# Shaping a nanobody against an ArsR family regulator

The target is an ArsR family transcriptional regulator from Gammaproteobacteria.

Target sequence: MSLNPTDLFNLLADETRLRSLLLMQAEGELCVCELTHALEMSQPKVSRHLAALRHYQVVRTRRESNWIYYRLSPELPEWAAEILKTADRAASRTEPYTTDRGRLNTAPSRAECLDSA

Starting nanobody: AVQLQASGGGFVQPGGSLRLSCAASGFTISDYYMGWFRQAPGKEREFVSYITRFRGQPYYEDSVKGRFTISRDNSKNTVYLQMNSLRAEDTATYYCAADELGWMRSESYLYWGQGTQVTVSS

Co-folded model of the target and the binder:
Amino acid sequence: MSLNPTDLFNLLADETRLRSLLLMQAEGELCVCELTHALEMSQPKVSRHLAALRHYQVVRTRRESNWIYYRLSPELPEWAAEILKTADRAASRTEPYTTDRGRLNTAPSRAECLDSA
Amino acid sequence: AVQLQASGGGFVQPGGSLRLSCAASGFTISDYYMGWFRQAPGKEREFVSYITRFRGQPYYEDSVKGRFTISRDNSKNTVYLQMNSLRAEDTATYYCAADELGWMRSESYLYWGQGTQVTVSS
């Protein structure tokens, strides 16, 4: 199943998904706990949006111990990766994206995320 | 203009240590993934390590994990690779690279430094 441009633009049109992607693009891998902390959103809401991104193969997961980490898919076509880089350039120094990234500096460690379940 | 200048290579005996430096100009290193790659003669350039943008999380290729440490000093706009317990198979030209996304494939990185030679005598 291939990602077409309309699918990508539909995914990016939602601010929660865009904020999540920009955080993952900046940090490499993030767990749901880190994303919920950075976005100040509920885990069910964030998880639904991550599932949509995963369904279209924009992100992928890696399991380590009891954690699931999300990252941009390394299989992204070059055109899709370039669109995400462009979105980052347009957004990364504006709100809410600046504050989102700042909250990661105060996010619980990944070990502490285990304890917050 | 963006420039990356790698340095710190040299000759060392097996089990020895070296620290590579990659000084960047023309951009702020914390805005980019900074990575190290290496290439032995006749081989393809292979991933060694990268450090992520914001919090600077390190990632390593399996054969160097536990022996190499990537780090950065944002005030000097410089990335380092501390290489311990060096082996003959670590002999290669080492390159630093930068991109807005974290890749393990060399062809995906936007900016490259000149290489610095590391030779581990067997």
């Amino acid at each position: 199943m291939s990602l077409n441009p309309t699918d990508l633009f539909n995914l990016l049109a939602d601010e929660t998904r865009l904020r999540s992607l920009l955080l993952m693009q900046a940090e490499g891998e993030l767990c749901v706990c880190e994303l919920t902390h950075a976005l100040e959103m509920s885990q069910p809401k964030v998880s639904r949006h991550l599932a949509a991104l995963r369904h279209y193969q924009v992100v992928r997961t890696r399991r380590e111990s009891n954690w699931i980490y999300y990252r941009l898919s390394p299989e992204l076509p070059e055109w899709a990766a370039e669109i995400l880089k462009t979105a980052d350039r347009a957004a990364s120094r504006t709100e809410p994206y600046t504050t989102d990234r700042g909250r990661l500096n105060t996010a619980p460690s990944r070990a502490e995320c285990l304890d917050s379940a | 203009a963006v420039q990356l200048q790698a340095s710190g290579g040299g000759f060392v005996q097996p089990g020895g240590s070296l620290r590579l430096s990659c000084a960047a100009s023309g951009f702020t290193i914390s805005d980019y993934y900074m990575g190290w790659f290496r290439q032995a003669p006749g081989k393809e350039r292979e991933f060694v390590s990268y450090i992520t943008r914001f919090r600077g999380q390190p990632y390593y290729e399996d054969s160097v994990k536990g022996r190499f440490t990537i780090s950065r000093d944002n005030s000097k706009n410089t990335v380092y690779l501390q290489m311990n317990s060096l082996r003959a198979e670590d002999t290669a030209t080492y390159y630093c690279a930068a991109d807005e996304l974290g890749w393990m494939r060399s062809e995906s990185y936007l900016y490259w430094g000149q290489g610095t030679q590391v030779t581990v005598s067997s």

Every structure and outcome here is a computed view of the interface, and nothing is measured at the bench.

## The CDR3 edge and the target's Gln25 to Gly28 stretch

The first mutant is W103F, in CDR3, where the tryptophan only grazes the target's Ala81. Predicted binding is essentially unchanged, so the starting design stays. The phenylalanine settles against the target's Leu72, apparently trading one modest contact for another.

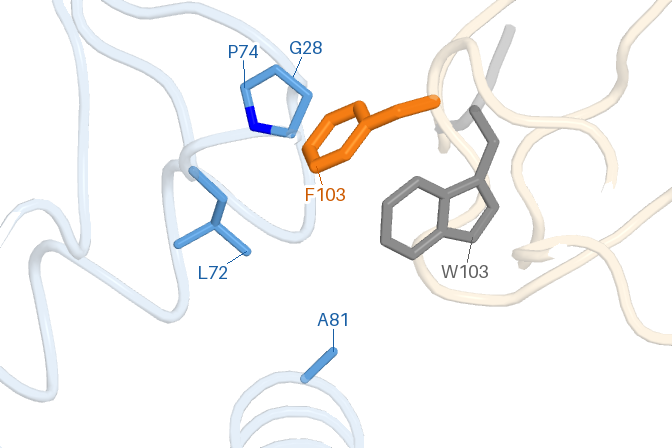
W103F with target Leu72, Pro74 and Ala81; in the close-ups, the old side chain is gray, the new one orange and the target's residues blue. Throughout, dashed lines are the polar contacts of just the one model drawn; the discussion ignores those that don't recur across predictions.

Y33R/T52S/R53L/F54V spans CDR1 and CDR2. The binder's Tyr33 hydrogen-bonds to the target backbone at Gln25 and Gly28. The threonine, arginine and phenylalanine together cover the target's Ala26, Glu27 and Arg101, and the arginine pairs with target Asp88. The prediction is a probable impairment, and the set is dropped. No reliable binding pose emerges, and the blame cannot be divided among the mutations.

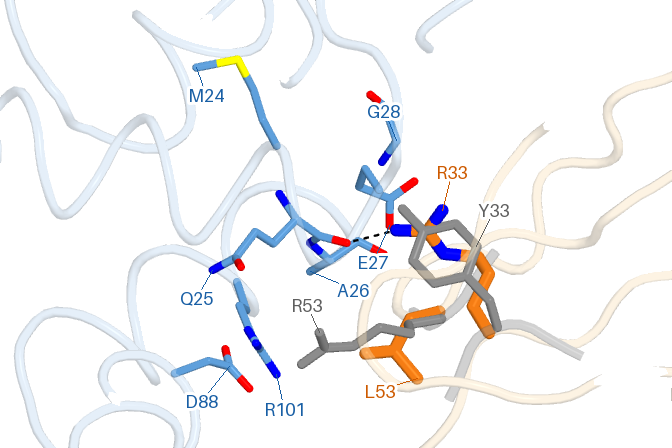
Y33R and R53L with target Gln25, Ala26, Gly28 and Asp88.

E100D shortens a CDR3 glutamate that forms a salt bridge with the target's Arg89. The modelled interaction suffers, so glutamate stays. The mutant cannot be placed with confidence, but since the charge is preserved, reach is the likely issue.

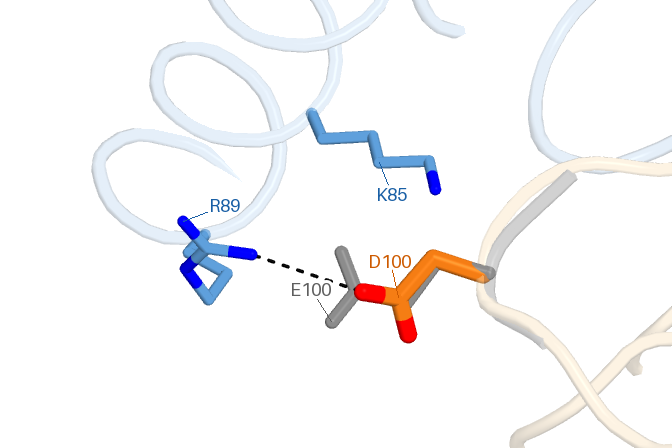
E100D beside target Lys85 and Arg89.

## CDR2 and the patch around the target's Leu72

In T52S/R53Y/Q57R/L101I, the outgoing threonine rests on target Glu27, the arginine engages target Ala26 and Asp88, and the glutamine brushes target Arg110. Over in CDR3, the leucine lies against target Gln25 and Lys85. Predicted binding improves, and this becomes the best design so far.

The binder's Ser52 and Tyr53 keep the packing of their predecessors, though the salt bridge to target Asp88 goes. Its Arg57 engages both the carboxylate and backbone of target Glu29, despite sitting near the target's positive Arg62 and Arg110. Its Ile101 adds contacts with target Leu72 and Ala81. The new charge pair and the broader packing are both plausible contributors, but this mutant cannot separate them.

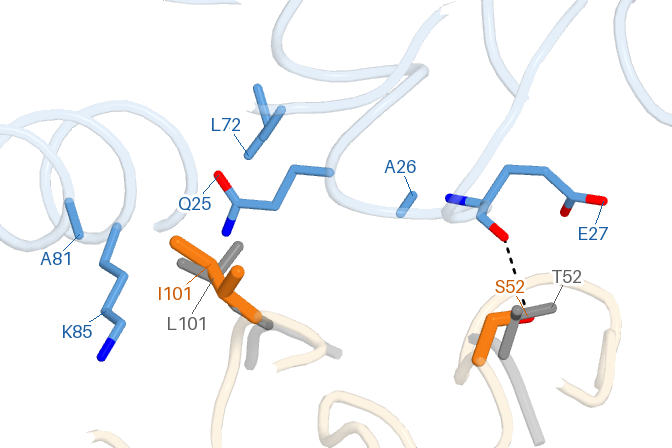
L101I and T52S with target Gln25, Glu27, Leu72, Ala81 and Lys85.

S52V replaces the CDR2 serine that sits against the target's Glu27. On this target it is a probable impairment in the prediction, and serine is kept. There is no trustworthy pose to inspect. The similarly shaped threonine is accommodated in the starting design, so I suspect the missing hydroxyl more than the added bulk.

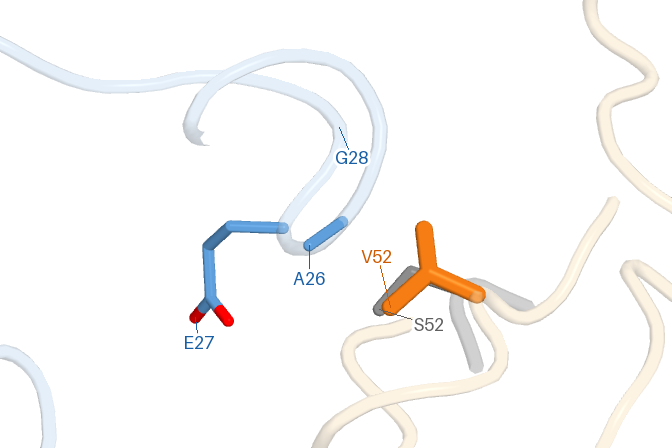
S52V beside target Ala26, Glu27 and Gly28.

F54G removes a CDR2 ring that lies across the target's Ala26, Arg101 and Leu104. The predicted interaction benefits, and the mutation is carried forward. Glycine keeps this position's main-chain hydrogen bond to target Ala26. Next door, the binder's Tyr53 gains its own main-chain bond to that alanine, hydrogen-bonds to target Asp88 and leans on target Arg101. Extra room or backbone freedom probably lets the tyrosine seat better.

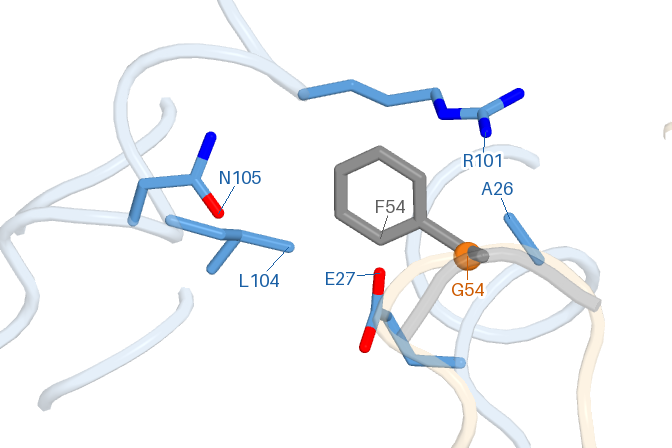
F54G with target Ala26, Arg101 and Leu104.

I101L restores the original CDR3 leucine where isoleucine touches the target's Gln25, Leu72, Ala81 and Lys85. Computed binding weakens relative to the best design so far, so isoleucine stays. Leucine misses target Ala81, and the binder's Glu100 loses its backbone hydrogen bond to target Gln25. Branching close to the backbone seems to fit this patch better, which suggests that L101I contributes to the earlier gain.

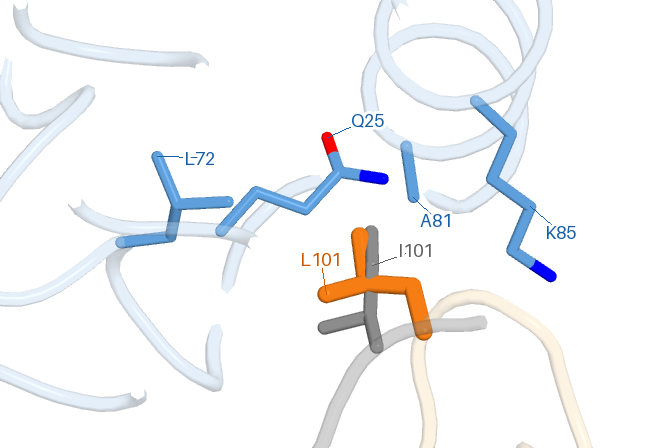
I101L among target Gln25, Leu72, Ala81 and Lys85.

## Charged and aromatic contacts across the loops

R55L/R57Q/I101L/R105K combines that same reversion with changes to three binder arginines. Arg55 forms salt bridges with target Glu27 and Glu34, Arg57 pairs with target Glu29, and Arg105 skims target Glu75. A severe impairment is predicted, and the set is discarded. The pose is uncertain, but stripping positive charge from CDR2 where it faces a cluster of glutamates is a likely cost.

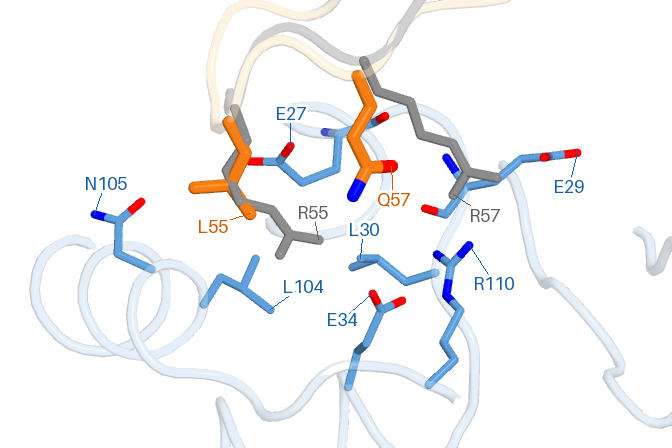
R55L and R57Q with target Glu27, Glu29 and Glu34.

D31E/Y33R/D99W/W103D alters CDR1 and CDR3. The binder's Asp31 just reaches target Arg93, its Tyr33 holds the target backbone at Gln25 and Gly28, its Asp99 pairs with target Lys85, and its Trp103 now rests on target Ala81. The modelled interaction suffers badly, and none of this is kept. With no dependable pose, I can only suggest that losing both aromatic contacts and a salt bridge is too much.

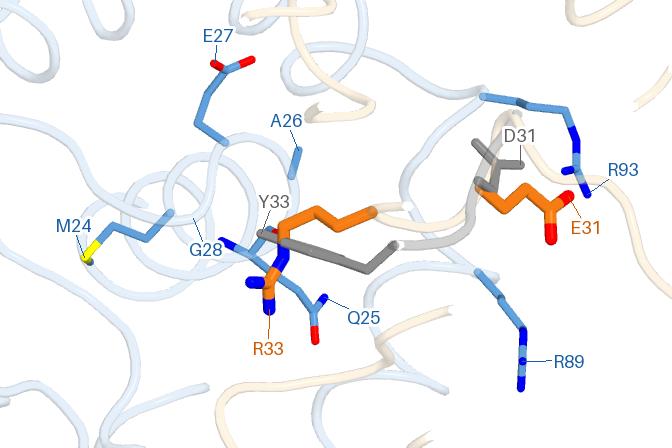
Y33R and D31E with target Gln25, Gly28 and Arg93.

Y53R/G54S/R57I/W103L changes the tyrosine and glycine that grip the backbone of target Ala26, the arginine paired with target Glu29, and the tryptophan on target Ala81. Predicted binding falls far below that of the best design so far, which stands.

The binder's Arg53 recovers the salt bridge to target Asp88, and its Ser54 adds a hydrogen bond to target Glu27. However, its Ile57 and Leu103 hardly reach the surface, its Lys65 comes near the like-charged target Arg62, and its Glu100 loses the backbone bond to target Gln25. The new contacts apparently cannot pay for these losses.

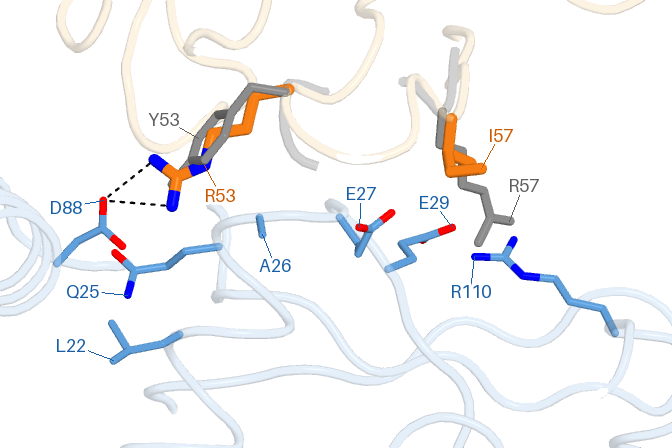
Y53R and R57I with target Ala26, Glu27, Glu29 and Asp88.

W103F returns, now in a design where the tryptophan is properly packed against the target's Ala81. The prediction is a probable impairment, so tryptophan stays. Phenylalanine moves to target Pro74, while the binder's Glu100 loses its bond to target Gln25 and its Tyr53 leaves target Arg101. The same mutation is neutral in the starting design, so the larger ring may matter only once it is well seated.

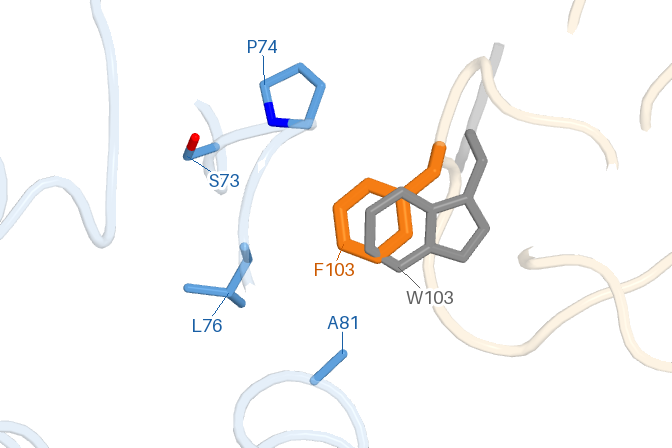
W103F with target Pro74, Leu76 and Ala81.

R105K, on its own, swaps the CDR3 arginine that lightly touches the target's Glu75. The computed interaction suffers, and arginine is retained. Lysine makes an equally faint contact with target Pro74, so the contacts do not explain the result.

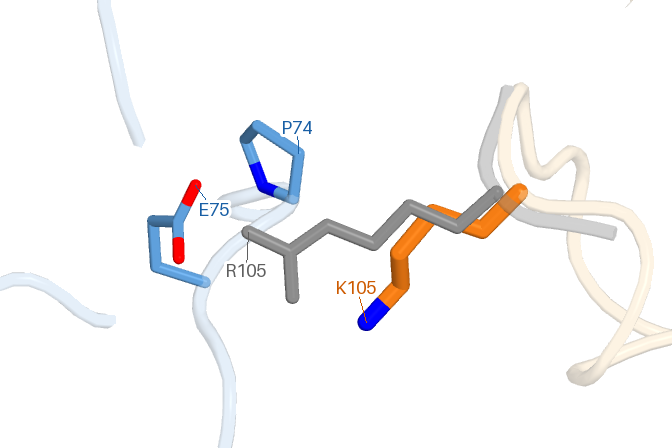
R105K near target Pro74 and Glu75.

Y53R/G54S/R57N/D99N again changes the CDR2 pair on target Ala26, and neutralizes the binder's partners for target Glu29 and Lys85. Predicted binding is greatly weakened, and the set is dropped. The nanobody finds no convincing placement. Lost salt bridges are a reasonable guess, though no mutation is isolated here.

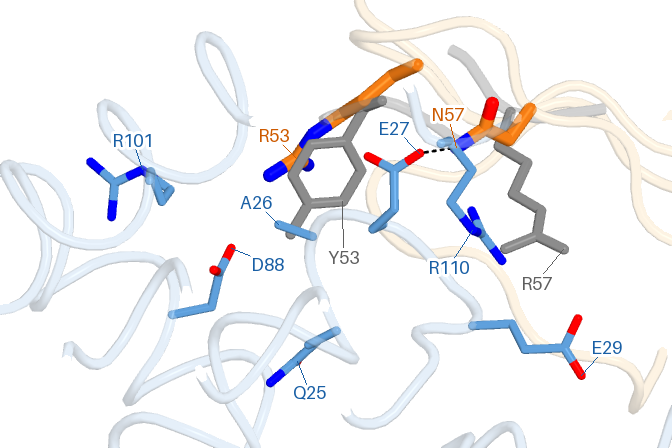
R57N and Y53R with target Ala26, Glu29 and Asp88.

Y53R/G54F/I101G/R105K returns the pair on target Ala26 to its starting residues, removes the side chain lying on target Leu72 and Ala81, and swaps the arginine near target Glu75. A large impairment is expected, and the best design so far is unchanged. No pose is reliable, but the result agrees with the single mutants, which favor glycine, isoleucine and arginine at binder positions 54, 101 and 105.

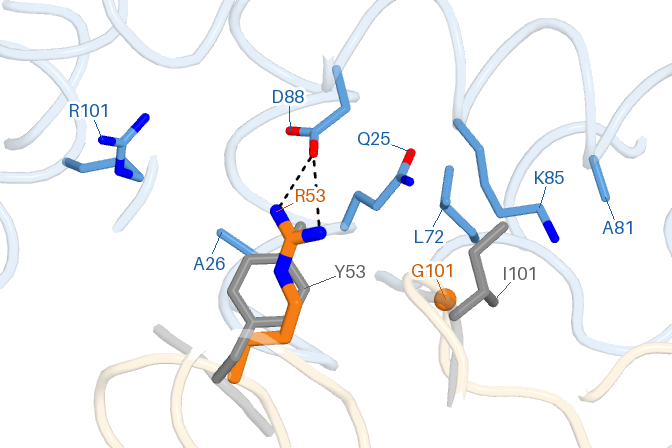
Y53R and I101G with target Ala26, Leu72, Ala81 and Asp88.

R57Y replaces the CDR2 arginine that engages the side chain and backbone of target Glu29 and touches target Tyr69. The predicted interaction suffers, so arginine stays. Tyrosine turns instead to target Arg110, packing and hydrogen-bonding there, and the binder's Tyr53 loses contact with target Arg101. The glutamate appears to be the more valuable partner, even with positive target residues close by.

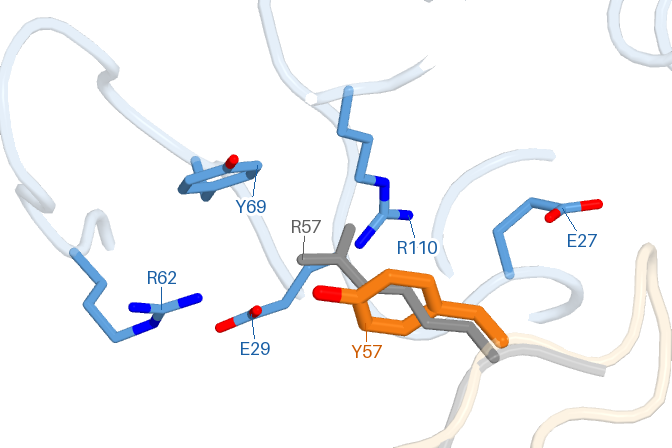
R57Y with target Glu29, Arg62, Tyr69 and Arg110.

## CDR3 and the target surface from Arg71 to Arg89

M104E puts an acid in place of a CDR3 methionine that has no consistent contact with the target. Predicted binding improves greatly, making this the best design so far. The binder's Glu104 forms a salt bridge with Arg71, on a target strand, which gives up its hydrogen bond to the binder's Tyr50. The binder's Trp103 also gains target Leu76, and its Tyr53 trades target Arg101 for target Gln25. Most likely, the gain comes from giving an idle position a complementary charge.

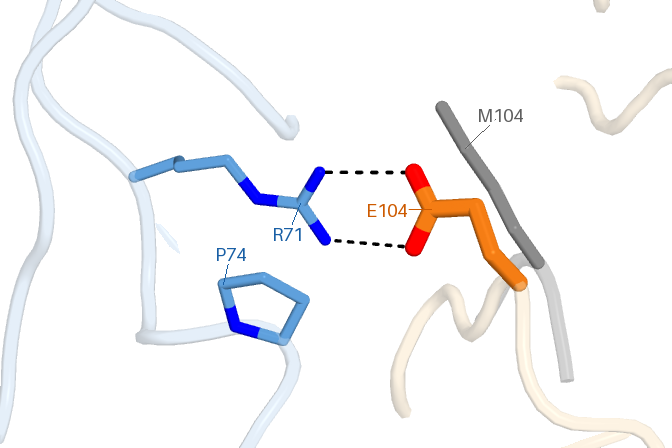
M104E with target Arg71 and Pro74.

I101R places a long, charged side chain where isoleucine nestles among target Gln25, Leu72, Ala81 and Lys85. The prediction is a severe impairment, and isoleucine is kept. Arginine finds a salt bridge with target Glu78 but retains only the alanine from the old patch. The binder's Trp103 shifts from target Leu76 and Ala81 to target Leu72, and its Asp31 loses the salt bridge it now makes with target Arg93. A new charge pair seems poor compensation for disturbed packing.

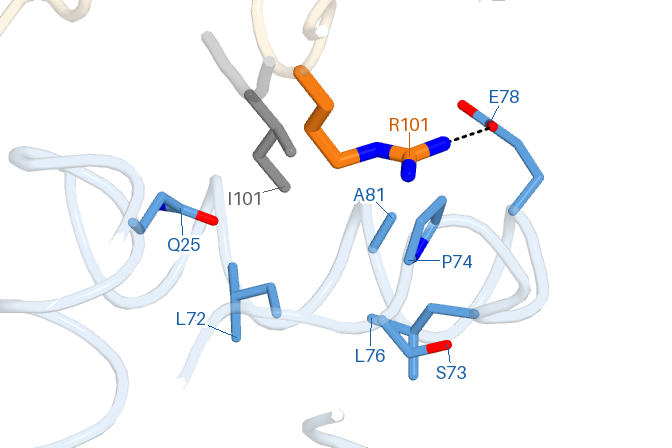
I101R with target Leu72, Glu78 and Ala81.

S52P/R57E/I101V/R105K trims that isoleucine and changes three binder residues that now hydrogen-bond to the target's main chain: Ser52 to target Glu27, Arg57 to target Glu29, and Arg105 to target Pro74 and Leu76. The modelled interaction suffers heavily, and the set is discarded. No clear pose is available. Proline lacks the serine hydroxyl and the new glutamate would face an acidic loop, so either could contribute, as could the CDR3 mutations.

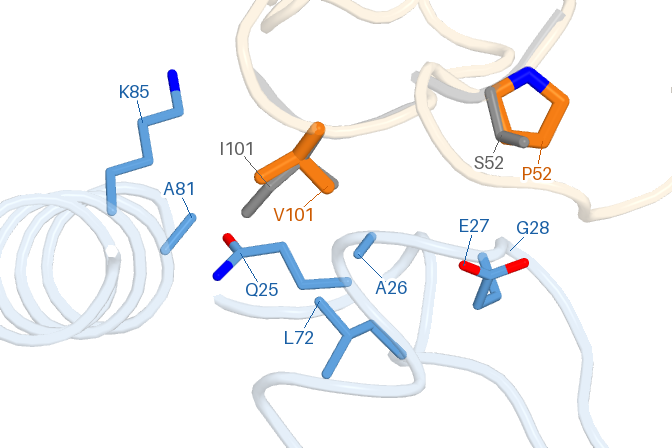
I101V and S52P with target Gln25, Glu27, Leu72 and Ala81.

E100W replaces the CDR3 glutamate that pairs with target Arg89, lies along target Lys85 and bonds through its backbone to target Gln25. Computed binding is much weaker than for the best design so far, so glutamate stays. Tryptophan spreads over target Gln25, Ala81, Leu84 and Lys85, but the salt bridges from binder positions 99 and 100 vanish, and the binder's Ile101 loses target Gln25 and Ala81. The ring seems to crowd its neighbors and, like aspartate, cannot stand in for a long acidic side chain.

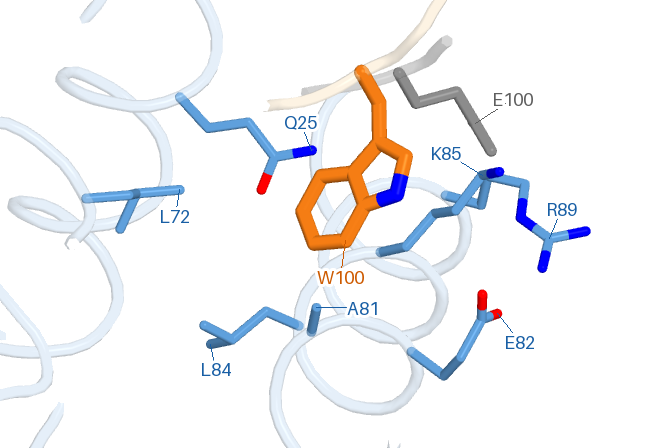
E100W with target Gln25, Ala81, Leu84, Lys85 and Arg89.

## The whole interface

The best design overall carries T52S/R53Y/F54G/Q57R/L101I/M104E. It is predicted to bind far better than the starting nanobody, and its interface is modelled with confidence.

Final nanobody: AVQLQASGGGFVQPGGSLRLSCAASGFTISDYYMGWFRQAPGKEREFVSYISYGRGRPYYEDSVKGRFTISRDNSKNTVYLQMNSLRAEDTATYYCAADEIGWERSESYLYWGQGTQVTVSS

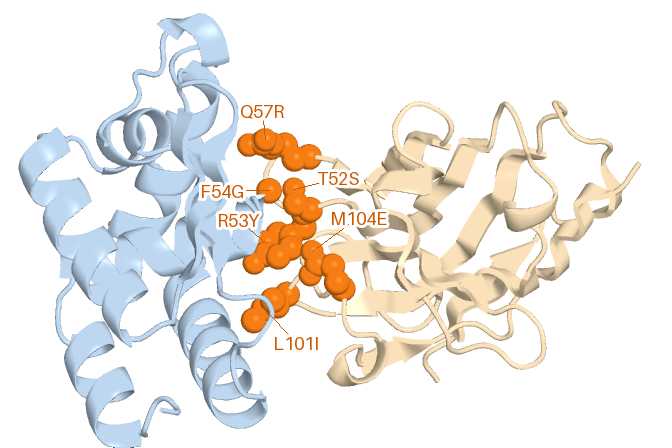
The final complex, with the target pale blue, the binder pale orange and the side chains that differ from the start as orange spheres.

The predictions favor a binder that hydrogen-bonds to the target's backbone from Gln25 to Glu29, here through the binder's Tyr33, Ser52, Tyr53, Gly54, Arg57 and Tyr59. In CDR2 they prefer a small hydroxyl side chain at 52 and glycine beside the tyrosine at 53. Arginines at 55 and 57 face the target's glutamates, though only 57 is tested alone.

In CDR3, they favor the binder's Ile101 and Trp103 on the patch around target Ala81, and arginine at 105. Around them, the binder's Asp99, Glu100 and Glu104 meet the target's Lys85, Arg89 and Arg71, respectively, with the glutamate at 104 giving the largest predicted gain.

They disfavor removing the CDR2 arginines at 55 and 57, putting a bulky ring at 54, shortening or replacing the acid at 100, and introducing charge at 101. Even conservative swaps can lower predicted binding, and a new contact is best judged by what it costs the neighboring residues.